# Editing a minibinder against YmjA

The starting design is an 84-residue helical minibinder set against YmjA, an uncharacterized protein from Escherichia coli.

Target: MNHDIPLKYFDIADEYATECAEPVAEAERTPLAHYFQLLLTRLMNNEEISEEAQHEMAAEAGINPVRIDEIAEFLNQWGNE

Starting design: SAALEWLRNLIPNMSLKRLRFLADLLIDTAISLGLEKEAREFERKFQAKYGDVSEEDVVGNPKQDIVDFVEAVQKEAAKLRAAQ

Backbone model:
Amino acid sequence: MNHDIPLKYFDIADEYATECAEPVAEAERTPLAHYFQLLLTRLMNNEEISEEAQHEMAAEAGINPVRIDEIAEFLNQWGNE
Amino acid sequence: SAALEWLRNLIPNMSLKRLRFLADLLIDTAISLGLEKEAREFERKFQAKYGDVSEEDVVGNPKQDIVDFVEAVQKEAAKLRAAQ
Repeated sequence: MNHDIPLKYFDIADEYATECAEPVAEAERTPLAHYFQLLLTRLMNNEEISEEAQHEMAAEAGINPVRIDEIAEFLNQWGNE
Repeated sequence: SAALEWLRNLIPNMSLKRLRFLADLLIDTAISLGLEKEAREFERKFQAKYGDVSEEDVVGNPKQDIVDFVEAVQKEAAKLRAAQ
């Protein structure tokens, strides 16, 4: 898969979209999925997730950096319900 | 590691349905890291144990199986980086 984002990253991005404060536009779905891919890839590669790293990933994926903190909160509580 | 700490804080409260979702997500991530054979073997074993089982009928420890998979992936990824 040299150019496609795996579907499961769209699934978690869509789940975030049901819980986020600022509604997710259709055009934002792919950038969000890409951000989750970058984030989980760094985590699985045992990389530190600094504030700087989060802003780098947001810029690469094309998401608005204001979503960074809400996404982190979403992931931290994702298992709780 | 940060990833293992994140998982260990999240996993205790996860339902089996959520654990399946998480496993699928981590399988896809491991494939993107170049560890497809490891990911497919985990996928096969995880599905065989937990794929069609209701929560009250679970035999085994899906939470620990996921943690073990992440540890294995991180070790294999580190080997790939060291070989460069």

Binder helix 2 supplies much of the interface: its Leu25 and Thr29 lie against target Tyr9 and Leu40, and its Arg18 pairs with target Glu15. Helix 1 rests on target Leu43, and helix 4 on target Met44. All structures and binding effects here are computed estimates, not measurements.

Each mutant is built on the best design so far, called the parent.

## 1. L10F+A30L+Q74N+A77N

The predicted effect of these edits on binding is a large reduction, and no reliable pose emerges. Binder Gln74 had hydrogen-bonded to the backbone of target Leu43, which a shorter asparagine may not reach. The bulkier binder Phe10 and Leu30 could also crowd the interface.

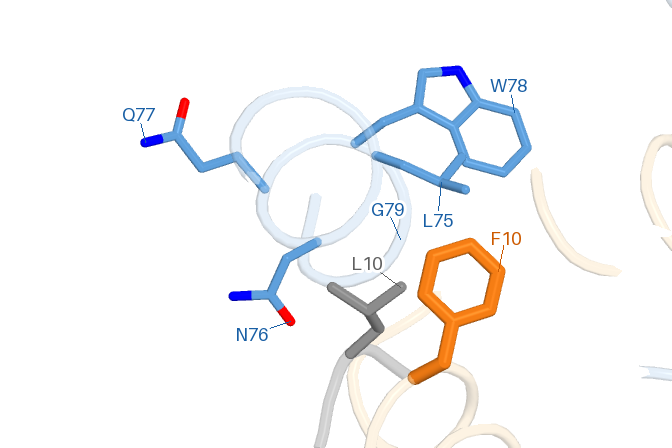
L10F beside target Leu75 through Gly79, with the old side chain gray, the new one orange and target residues blue. Only one of the repeated predictions is pictured each time, with dashes for its possible hydrogen bonds; a bond that most other predictions lack is treated as absent in the text.

## 2. M14N+R18M+L25Q+A77S

This mutant is predicted to underperform the parent badly and cannot be placed with confidence. Binder Leu25, formerly against target Tyr9, Ile12 and Leu40, turns polar, while binder position 18 loses the charge that paired with target Glu15. Either loss could be costly.

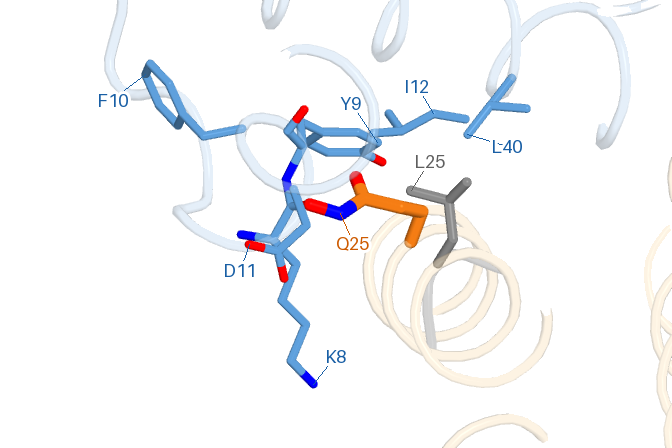
L25Q among target Lys8, Tyr9, Ile12 and Leu40.

## 3. L10M+M14A+V70P

What these edits produce is essentially unaltered predicted binding, so the parent stays. Binder Met10 meets target Leu75, and binder Pro70 keeps the contact with target Met44. Binder Ala14 gives up target Trp78 but makes a backbone hydrogen bond to target Gly79. Gains and losses may cancel.

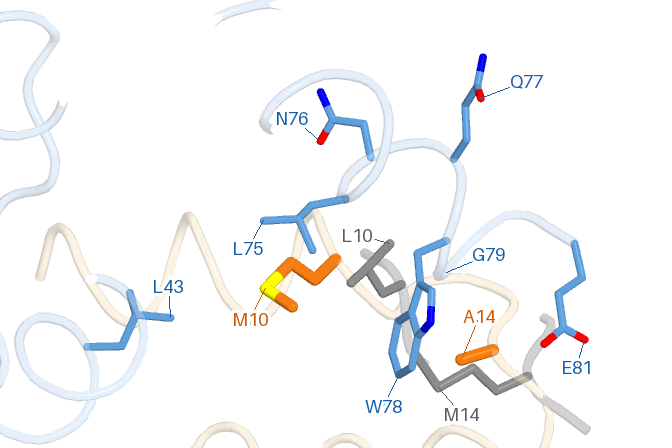
L10M+M14A near target Leu75, Trp78 and Gly79.

## 4. R18K+F21K+A77L

As for this mutant, it is expected to bind about as well as before, and is set aside. Both new lysines form salt bridges with target Glu15, and binder Leu77 reaches target Asn45. These may offset losing binder Phe21's broad contact with target Lys8, Asp11, Ile12 and Trp78.

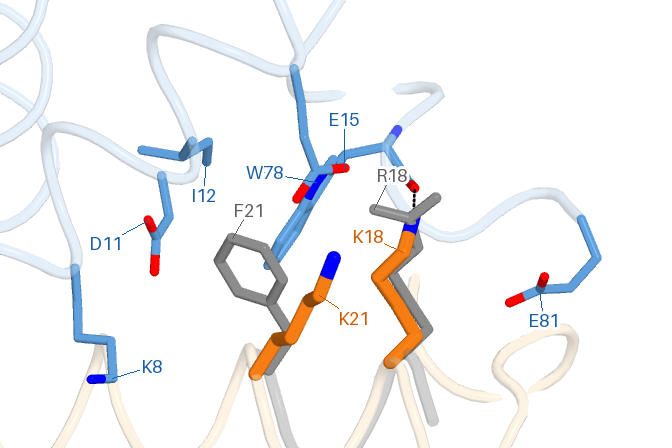
R18K+F21K around target Ile12, Glu15 and Trp78.

## 5. N13Q+D24E+L26I+V70N

The modelled outcome is a binder likely far looser than the parent. The pose shifts, and binder positions 13 and 24 lose their respective bonds to target Asn80 and Lys8. Binder Asn70 trades nonpolar contact with target Met44 for a hydrogen bond to its backbone, perhaps a poor exchange.

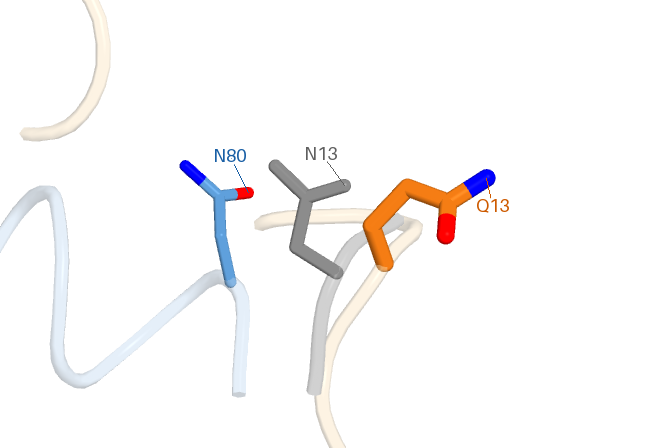
N13Q near target Asn80, with the old binder laid onto the new pose.

## 6. R18Q+T29L+Q47E

Judged against the parent, the computed effect is a steep reduction in binding, with no dependable pose. Binder Leu29 lacks the hydroxyl that let threonine hydrogen-bond to target Tyr9, and neutral binder Gln18 cannot form a salt bridge with target Glu15. Binder position 47 had no lasting target contact.

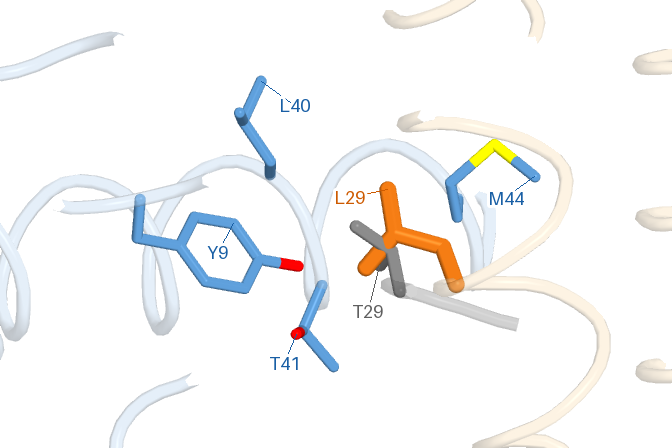
T29L among target Tyr9, Leu40, Thr41 and Met44.

## 7. R18K+S32E

This mutant outperforms the parent in the prediction and replaces it. Binder Lys18 keeps the salt bridge to target Glu15 and adds a hydrogen bond to the backbone of target Trp78. Binder Glu32, longer than serine, reaches target Gln37 with another. Both may help, though R18K brought no net gain in mutant 4.

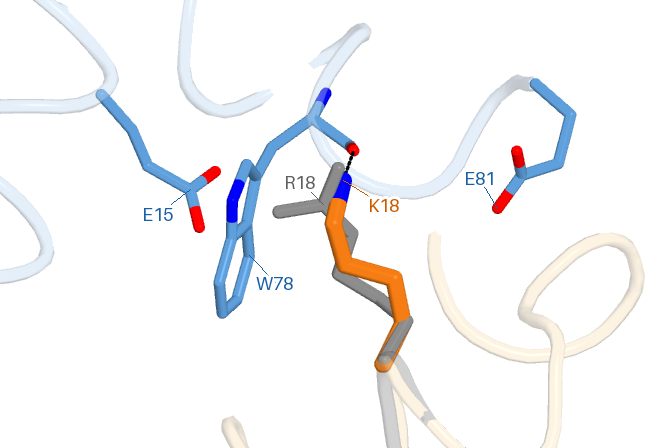
R18K beside target Glu15, Trp78 and Glu81.

## 8. F21E+D28Q+L33Q+A77L

These edits produce tighter predicted binding, and all carry forward. Binder Gln28 extends its contact from target Pro6 to Lys8 and Tyr9. Target Asn45 gains a hydrogen bond from binder Gln33 and packing from binder Leu77. Binder Glu21 sits near the like charge of target Glu15, a possible cost within the overall gain.

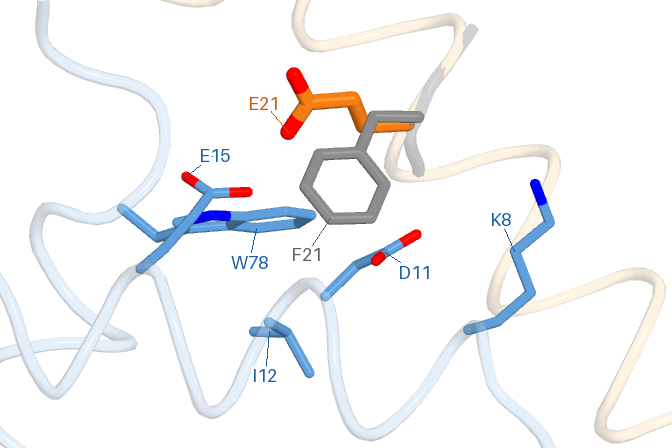
F21E near target Lys8, Ile12, Glu15 and Trp78.

## 9. Q28D+Q33L+L77A

With these reversions, the binder ends up binding worse in the model, so the parent stays. Binder Asp28 retains only target Lys8, binder Leu33 cannot hydrogen-bond to target Asn45, and binder Ala77 hardly reaches it. This supports the parent's three residues as a group, without singling one out.

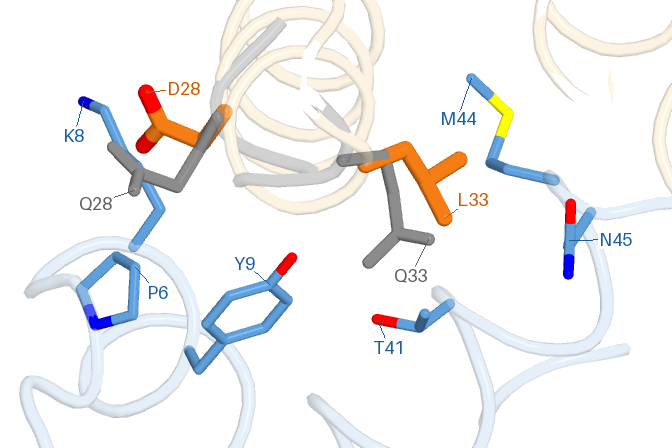
Q28D+Q33L with target Pro6, Lys8, Tyr9, Thr41, Met44 and Asn45.

## 10. L25Y+L26Y+E32W

The prediction here is a binder much looser than the parent. Binder Tyr26 finds new hydrogen bonds to the target backbone, but binder Tyr25 loses target Leu40, and binder Trp32 drops glutamate's bonds to target Tyr9 and Gln37. The pose moves, suggesting that the rings together are too bulky.

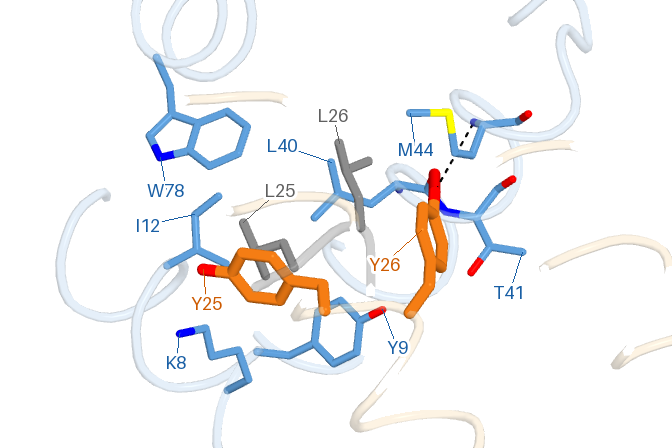
L25Y+L26Y among target Tyr9, Ile12, Leu40 and Met44.

## 11. T29N+Q33N+L77N

The predicted effect on binding is neutral, and the edits are not kept. Binder Asn29 still hydrogen-bonds to target Tyr9, which a leucine side chain cannot do. Binder Asn33 bonds to target Thr41, and binder Asn77 to target Met44's backbone and Asn45. These bonds may compensate for reduced packing.

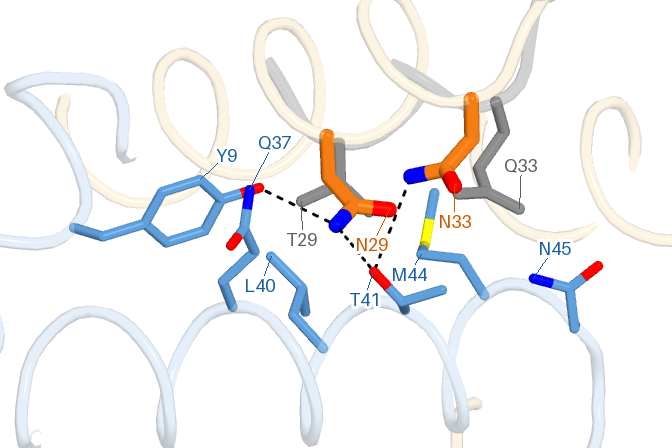
T29N+Q33N near target Tyr9, Leu40, Thr41 and Asn45.

## 12. A3Q+Q28T+Q33N+L77N

As modelled, this mutant underperforms the parent. Binder Thr28 keeps glutamine's contacts, and binder Gln3 and Asn77 add hydrogen bonds. However, binder Asn33 now only grazes target Thr41 and Asn45, and binder Glu32 lets go of target Tyr9. Those losses may outweigh the additions.

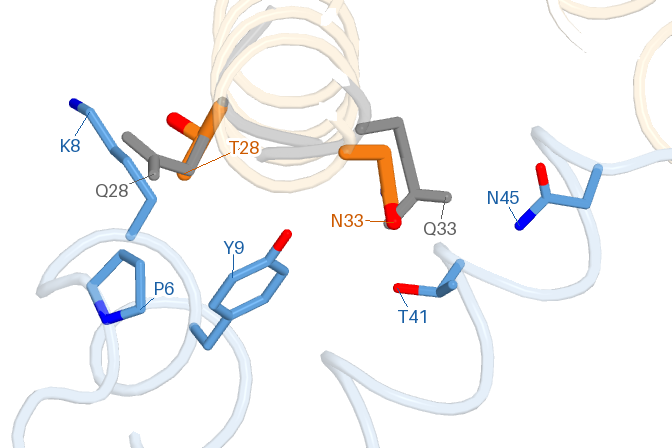
Q28T+Q33N with target Pro6, Tyr9, Thr41 and Asn45.

## 13. L10W+L25P+F69V

What this combination produces is weaker predicted binding. Binder Trp10 gains target Leu40 and Leu75, but binder Pro25 loses target Lys8 and Trp78, and binder Lys18 parts from target Glu15. Proline lacks a backbone amide hydrogen and may distort helix 2.

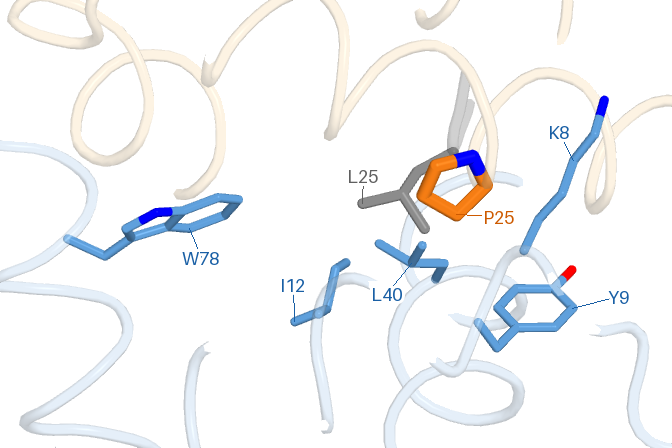
L25P among target Lys8, Tyr9, Ile12, Leu40 and Trp78.

## 14. K17R+E41R+D52G+K63I

As for these edits, the binder is expected to bind slightly better and becomes the parent. Binder Arg17 just brushes target Glu81, which binder Lys18 now also contacts. The other edited residues have no consistent target contact, so the interface explains little of this small gain.

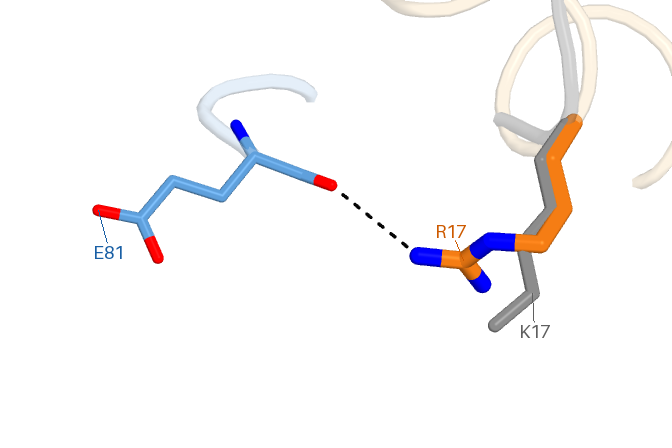
K17R near target Glu81.

## 15. P12K+K45R+N61D

The computed outcome is a binder likely tighter than the parent, and the edits are kept. None makes lasting target contact, yet binder Trp6 exchanges target Leu40 and Leu75 for Leu39 and Ile49. Removing a proline may let helix 1 settle differently, but the contacts do not establish the cause.

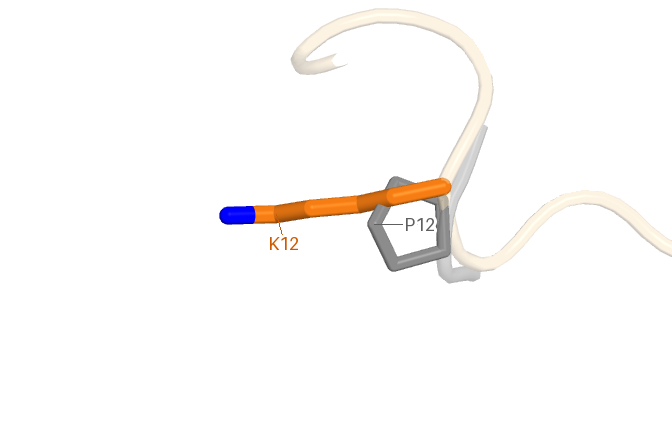
P12K with the old binder laid onto the new pose and no target residue close enough to draw.

## What the predictions favor

Mutant 15 is the best design overall, with a confidently modelled interface and far better predicted binding than the start. It carries the edits of mutants 7, 8, 14 and 15.

Final design: SAALEWLRNLIKNMSLRKLRELADLLIQTAIEQGLEKEARRFERRFQAKYGGVSEEDVVGDPIQDIVDFVEAVQKELAKLRAAQ

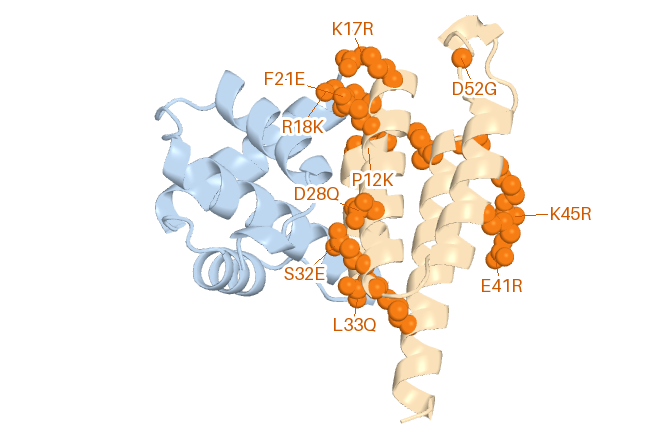
The final complex, with the target pale blue, the binder pale orange and side chains that differ from the start as orange spheres.

Because edits always come in groups, preferences at single positions are inferences. The predictions favor a nonpolar center: binder Leu25 against target Tyr9, Ile12 and Leu40, and binder Leu26, Val70, Val73 and Leu77 around target Met44. Alongside it, binder Met14 and Leu22 cover target Trp78, and binder Trp6 covers target Leu43.

Around that center, they favor polar side chains with enough reach. Binder position 18 suits a positive charge facing target Glu15, and position 29 a small hydrogen-bonding residue facing target Tyr9. Binder Gln28 lies along target Pro6 and Tyr9, while binder Asn13, Glu32, Gln33 and Gln74 bond to target Asn80, Gln37, Asn45 and the Leu43 backbone, respectively.

In the binder, the predictions argue against neutralizing position 18, putting leucine at 29, placing glutamine or proline at 25, or crowding 25, 26 and 32 with aromatic rings.